Reshaping an antibody Fv against a cyanobacterial EVE domain

The target is an EVE domain-containing protein from Cyanobacteriota, possibly a single domain of a longer chain.

Target sequence: MAYWLLKSEPHVYSYADLERDRQTIWDGVNNNLALKYIRTMQPKDLALIYHTGDERRAIGIAEVISLPYVDPKLDDPKRAVVDVKAVRSLPQPVTLAQIKQDPDFEGFDLIRISRLSVVPVSEVHWQKILKLAEL

Starting Fv: VH: EVQLVESGGGLVQPGGSLRLSCATSGYFSSYGVTHWVRQAPGKGLEWVASIQDDDGKTNYNQRFKGRFTISLDKSKRTAYLQMNSLRAEDTAVYYCASVGLMGKTYWGQGTLVTVSS VL: DIQMTQSPSSLSASVGDRVTITCRASQSLSNEYLIFLHWYQQKPGKAPKVLISYASRLRSGVPSRFSGSGSGTDFTLTISSLQPEDFATYYCQHSYIYPYTFGQGTKVEIK

Here is the predicted structure of the unmutated complex.
Amino acid sequence: MAYWLLKSEPHVYSYADLERDRQTIWDGVNNNLALKYIRTMQPKDLALIYHTGDERRAIGIAEVISLPYVDPKLDDPKRAVVDVKAVRSLPQPVTLAQIKQDPDFEGFDLIRISRLSVVPVSEVHWQKILKLAEL
Amino acid sequence: EVQLVESGGGLVQPGGSLRLSCATSGYFSSYGVTHWVRQAPGKGLEWVASIQDDDGKTNYNQRFKGRFTISLDKSKRTAYLQMNSLRAEDTAVYYCASVGLMGKTYWGQGTLVTVSS
Amino acid sequence: DIQMTQSPSSLSASVGDRVTITCRASQSLSNEYLIFLHWYQQKPGKAPKVLISYASRLRSGVPSRFSGSGSGTDFTLTISSLQPEDFATYYCQHSYIYPYTFGQGTKVEIK
């Protein structure tokens, strides 16, 4: 089981939208490193859904429910996607500011690679984020 | 909210040319695919062509034998269908449709093309 | 090209009836992961609307009385309890390989 963080603009697709839909294809990724990460995902992996823009916070948990596959809408074999489902919202959202000020997150790619939209999360960082969210 | 609006339909003589436009308003990303689909009066739906919004890769229904060309102007958020050597059987309502993020699909209202003497 | 054949071409039914429309493709629409079959509703004078994607995935905002099933070459759209607003023509469409094709349509009339 691996842990991830998936970025989305809330005005485009929010965690509330995912809760309404129950599940969705997670598409739109075009960065090579992010696509490489998507290709390593497996069913039952967990992901934080992170709202970008003005919010800059993790807001909820999703579960990967498919193997990686090629985006069926595009004629481009490099565009990998997975399906995800809503699991639960976080009792307390966890902001980028909280993560940046905590030295336990040193080396976390959310901080180091600000433009990366699919971020691997170590088990240690995952558990720390859950504690900040009061889980 | 995303809206698609077709324009450029009208009456044209056989052998003539016409360019249809599909303007997108509301949120726009460079992800997605734009399609043209037509429907002759009283008939079913027929797929015409597609273009990928990011790299401009196109696909065509070969039934039209290269008479139709799809294109995209990203700066205007507008897709086009150039139709040449028009025939009476090309008379139809022409729809544009967009398939975007999370598989969301949008359709325009359609524009009527009539090919008649 | 893949031929898409719908049955019936038209039907007339009462509010509350269960309605079943079938679609047959001339070849399988599946890869190892997805079934490239979609269902559209079109009301007179309006653009088509996607009801179901990938054989069974109900689109957001579509009433739960609509469902899709099938695999390989044989597919079914079901309306569990027909409503007055369901008067429309229904199309299946594949996106397996270019060119994409539609079935000929099934007109549903409310008695």

The site is built mostly from loops, including Val12–Tyr13, Asp27–Gly28, Tyr69, Pro72–Asp75 and Arg79, with strand residues Thr24–Trp26 and Asp83 and helical Arg20 and Asp21. Binder residues are marked HC (heavy chain) or LC (light chain), unmarked residues are the target's, and numbering is sequential along each chain. Every structure and outcome here comes from a prediction model, with no binding measured. Each step modifies the reference, the best design so far, beginning with the starting Fv.

Step 1. HC G103R is expected to reduce affinity sharply. The glycine, in CDR-H3, only grazes Ile25, Asp27 and Lys73, and with arginine there the model cannot place the Fv reliably. A long cation may be hard to fit beside Lys73, or the loop may need glycine's backbone freedom.

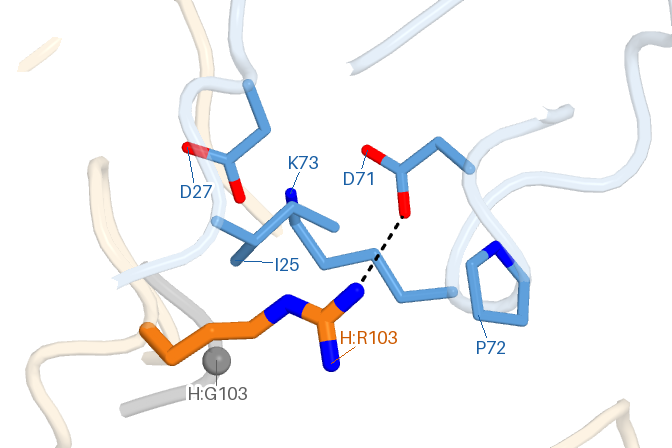
HC G103R near Ile25, Asp27 and Lys73, with the old side chain gray, the new one orange and target residues blue. Dashes in these pictures mark polar contacts in a single prediction; the description keeps to bonds found in a majority of the models.

Step 2. With HC Y31D, G100D and G103S plus LC Y96R, predicted affinity falls steeply. HC Tyr31 in CDR-H1 hydrogen-bonds to Asp27, Asp71 and Lys73, whereas the glycines make glancing contact and LC Tyr96 none that persists. No dependable complex emerges. New carboxylates near Asp27 could be repelled, but the substitutions cannot be separated.

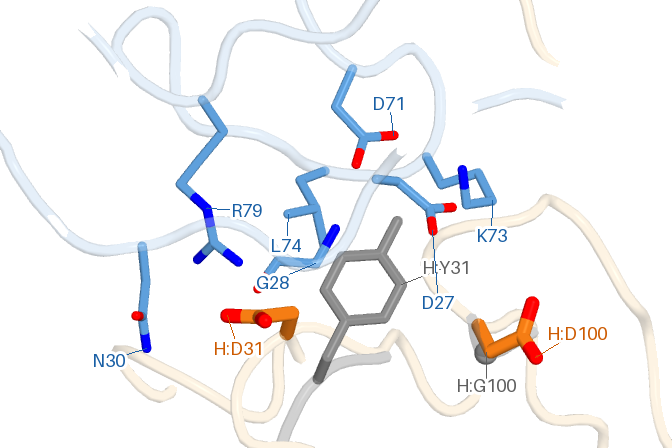
HC Y31D and G100D, laid onto the earlier pose, near Asp27, Lys73 and Arg79.

Step 3. HC N59T and G103R with LC Y33F are predicted to be very harmful. HC Asn59 has no lasting contact, LC Tyr33 rests against Tyr69, and the variant's placement is uncertain. HC G103R does as much by itself, so we learn little about the other two.

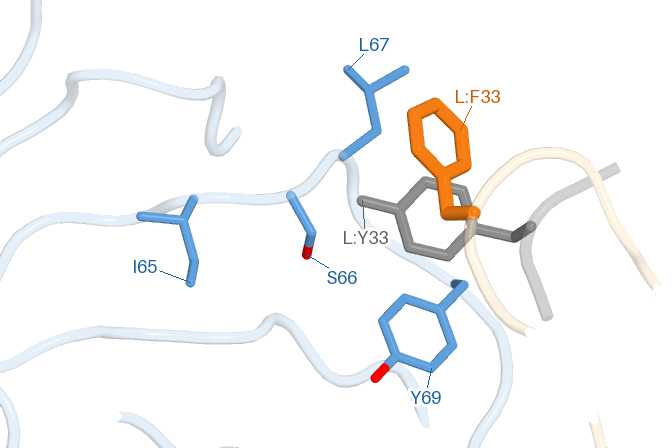
LC Y33F, laid onto the earlier pose, near Leu67 and Tyr69.

Step 4. Combining HC Y31W, Q52A and V99A brings a large drop in predicted affinity. In the reference, HC Gln52 lies against Leu74 and Asp75, and HC Val99 against Lys73. The alanines offer less surface to this loop while tryptophan adds bulk beside it; either could explain why no convincing pose is found.

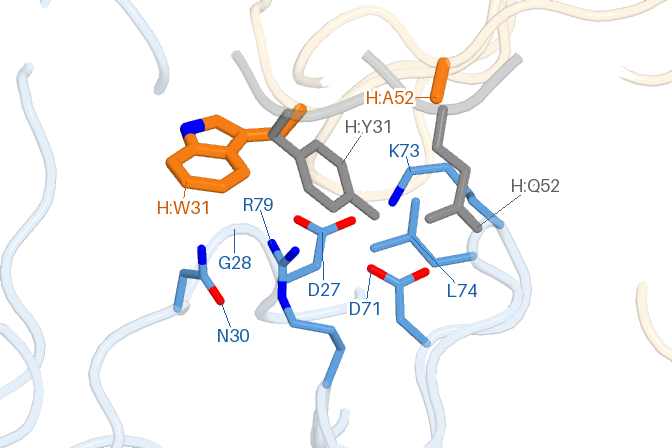
HC Y31W and Q52A with Asp27, Lys73, Leu74 and Arg79.

Step 5. HC Y31Q, K57G and L101Q are expected to reduce affinity greatly. They remove the HC Tyr31 ring, a lysine that hydrogen-bonds to the Asp75 backbone, and a leucine that brushes Val12. The binding mode becomes uncertain, and no single substitution can be blamed.

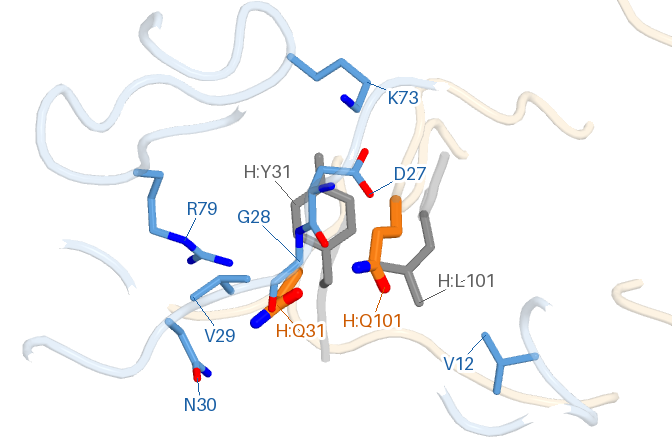
HC Y31Q and L101Q, laid onto the earlier pose, near Val12, Asp27 and Gly28.

Step 6. HC L101I is expected to enhance affinity, and it enters the reference. Where leucine merely skims Val12, isoleucine packs against it. Elsewhere, HC Val33 meets Lys73, HC Lys104 pairs with Asp17, and LC Tyr54 reaches Ile25. The β-branched side chain probably seats CDR-H3 better while keeping a nonpolar face toward Val12.

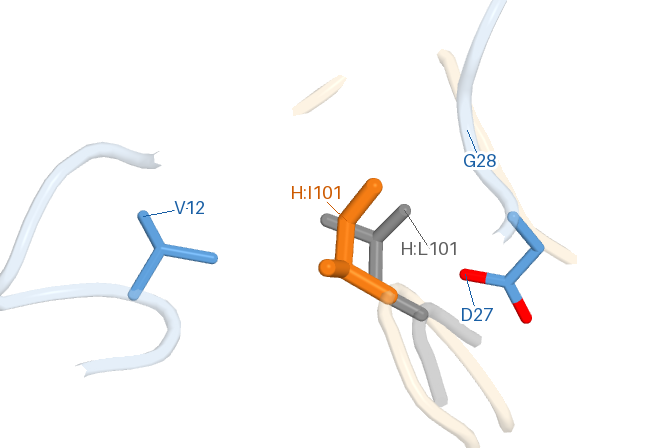
HC L101I with Val12, Asp27 and Gly28.

Step 7. Predicted affinity falls a long way with HC Y27F, G100N and I101R. Both HC Tyr27 and HC Ile101 cover Val12 in the reference, and the variant has no trustworthy pose. Putting a charge against that valine is a plausible cause, though it is not tested alone.

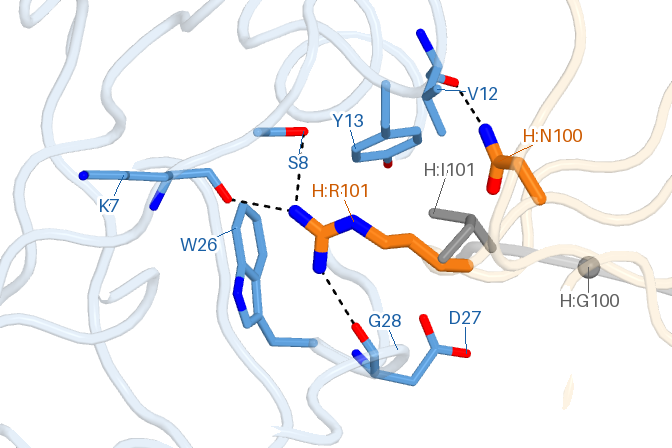
HC I101R and G100N near Val12, Tyr13, Trp26 and Asp27.

Step 8. HC Q52I, in CDR-H2, is predicted to be strongly harmful. Glutamine both packs on Leu74 and Asp75 and hydrogen-bonds to the Asp75 backbone. Isoleucine cannot make that bond, and the complex is no longer well defined. In this background, either the bond or glutamine's shape seems to matter.

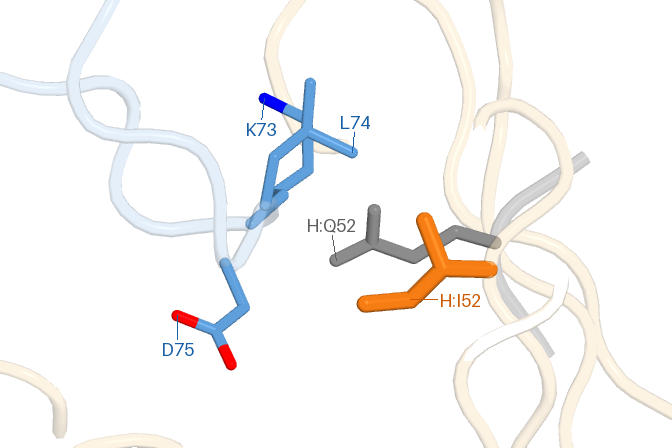
HC Q52I, laid onto the earlier pose, beside Lys73, Leu74 and Asp75.

Step 9. HC D54S is expected to reduce affinity severely. The aspartate forms a salt bridge with Arg79 while sitting near Asp76, and with serine the model finds no reliable arrangement. The ion pair apparently outweighs any repulsion from Asp76.

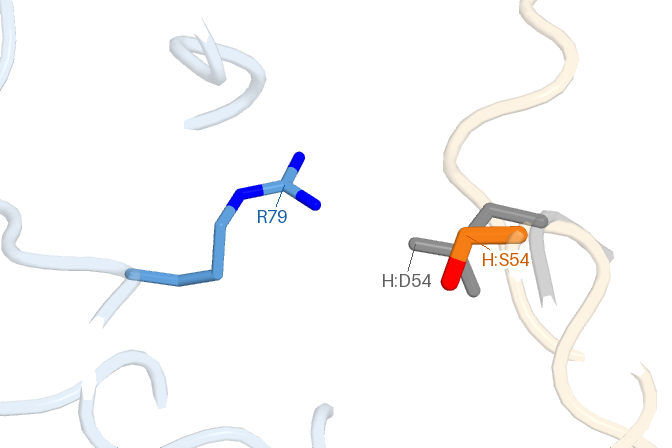
HC D54S beside Arg79.

Step 10. For HC Y31E and G100Y with LC S60D, predicted affinity falls. HC Glu31 pairs with Arg79 and keeps Gly28 but gives up tyrosine's other contacts, while HC Tyr100 touches as lightly as glycine did. LC Asp60 bridges to Arg20 yet lies near Asp21, and the Asp17 and Ile25 contacts from step 6 disappear. The new salt bridges do not seem to repay these costs.

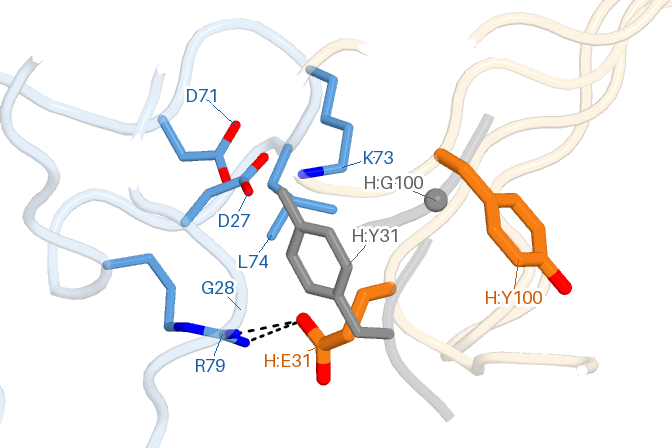
HC Y31E and G100Y with Asp27, Gly28, Lys73 and Arg79.

Step 11. HC Y31F with LC R57L and S60H is predicted to be highly harmful. The Fv docks differently, with HC Phe31 just reaching Arg115 and LC His60 hydrogen-bonding to Arg20. The bond from HC Tyr31 to Asp71 is gone, as is the salt bridge from LC Arg57 to Asp83. These polar links may help set the orientation.

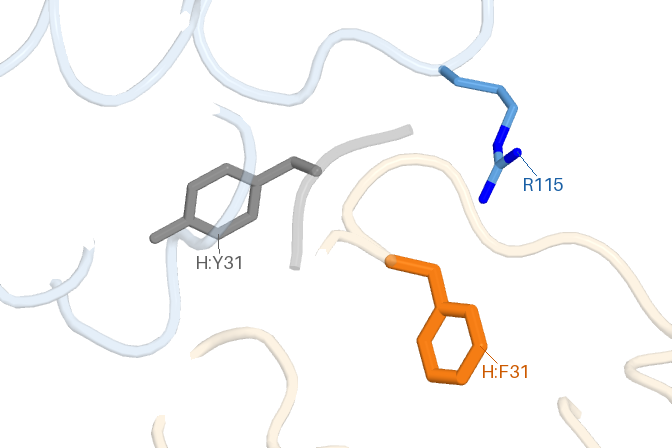
HC Y31F near Arg115, with the old binder laid onto the new pose.

Step 12. HC K104R lowers predicted affinity. Arginine keeps lysine's contacts with the Val12 backbone, Tyr13 and Asp17, but comes close to Arg20, and LC Tyr54 leaves Ile25. The bulkier cation may fit less well beside Arg20, although the contacts do not settle it.

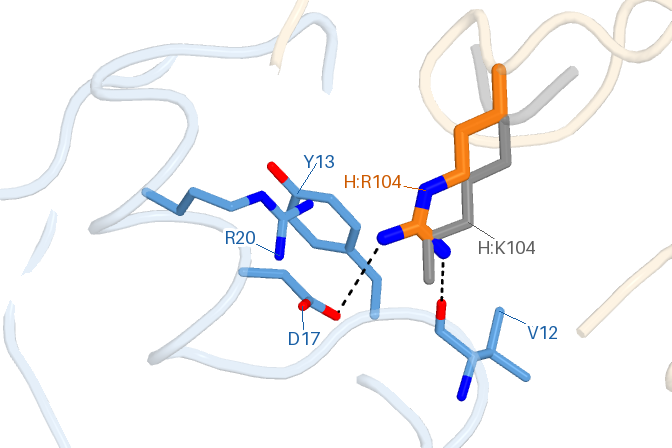
HC K104R among Val12, Tyr13, Asp17 and Arg20.

Step 13. LC L34I is expected to reduce affinity drastically. Leucine, in CDR-L1, lies against Tyr69 and Pro72; isoleucine holds neither. The Fv shifts, losing the Asp17 and Ile25 contacts and the packing of HC Tyr31 on Lys73. This ring-lined patch probably needs leucine's shape, with its branch farther from the backbone.

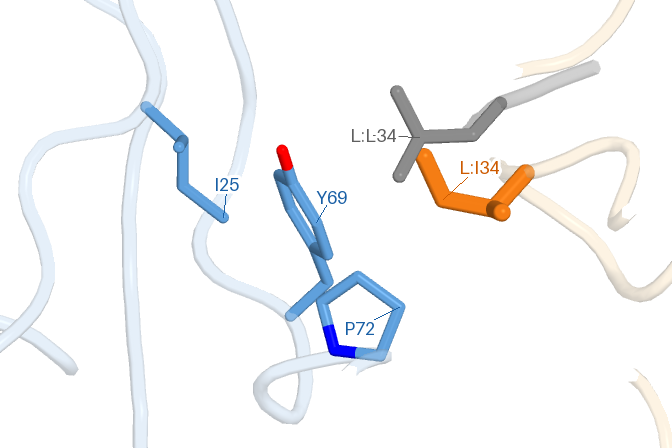
LC L34I with Ile25, Tyr69 and Pro72.

Step 14. HC Y31S and G100M with LC Y33V and S95T are predicted to be helpful, and all four join the reference. HC Ser31 trades tyrosine's broad contacts for a hydrogen bond to Arg79. LC Val33 still meets Tyr69, HC Met100 touches only lightly, and LC Thr95 makes no lasting contact. HC Ile101 now also packs on Asp27, and the HC Met102 backbone bonds to Thr24. However, HC Lys104 leaves Asp17 and nears Arg20, and LC Tyr54 loses Ile25. A closer fit of CDR-H3 may explain the gain, but no one substitution can claim it.

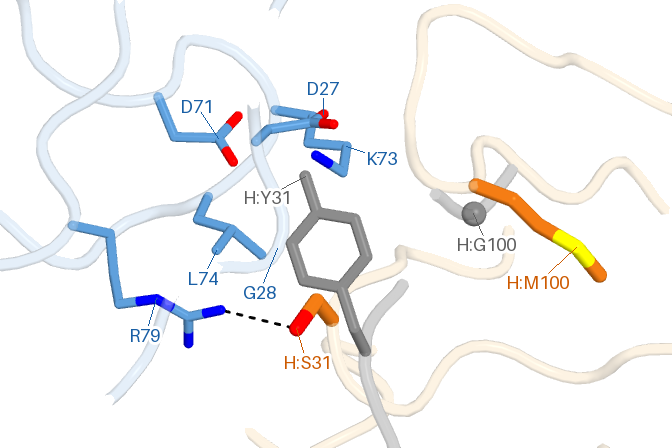
HC Y31S and G100M with Asp27, Lys73, Leu74 and Arg79.

Step 15. Predicted affinity rises with HC Q52I and D53H plus LC R59Q, and these are kept. HC Ile52 packs on Leu74 and Asp75 without glutamine's hydrogen bond, while the other two positions have no steady contact before or after. HC Asp54 is no longer close to Asp76, which may ease repulsion. Given step 8, isoleucine's effect appears to depend on its companions or on the step 14 substitutions; the contacts do not say which.

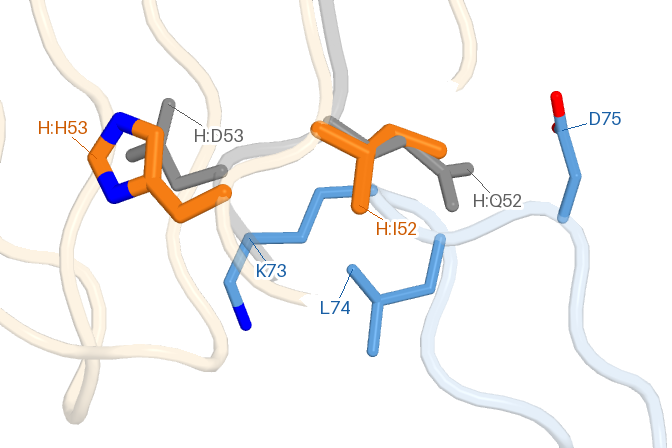
HC Q52I and D53H near Lys73, Leu74 and Asp75.

The step 15 design is the best overall, with a confidently modelled interface and a predicted affinity far above the start. It carries HC Y31S, Q52I, D53H, G100M and L101I, and LC Y33V, R59Q and S95T.

Final Fv: VH: EVQLVESGGGLVQPGGSLRLSCATSGYFSSSGVTHWVRQAPGKGLEWVASIIHDDGKTNYNQRFKGRFTISLDKSKRTAYLQMNSLRAEDTAVYYCASVMIMGKTYWGQGTLVTVSS VL: DIQMTQSPSSLSASVGDRVTITCRASQSLSNEVLIFLHWYQQKPGKAPKVLISYASRLQSGVPSRFSGSGSGTDFTLTISSLQPEDFATYYCQHTYIYPYTFGQGTKVEIK

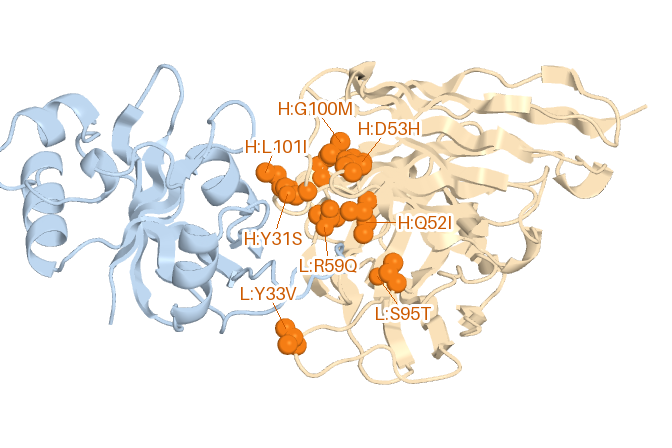
The final complex, target pale blue and binder pale orange, with side chains that differ from the start as orange spheres.

The predictions favor closely fitted nonpolar side chains: isoleucine at HC 101 against Val12, and leucine at LC 34 against Tyr69 and Pro72. HC Met102 on Tyr13 and Trp26, and LC Phe36 and Tyr54 on Pro72, complete this packing, though none is varied. Around it, the models favor an acid at HC 54 for Arg79 and lysine at HC 104, which ends up paired with Asp21. The salt bridges from LC Arg57 to Asp83 and HC Lys57 to Asp75 also look worth keeping, on weaker evidence. Serine at HC 31 and isoleucine at HC 52 are supported only in their final combinations. The predictions argue against replacing HC Gly103, especially with arginine, against removing the charge at HC 54, and against assuming that conservative substitutions such as LC L34I or HC K104R are harmless.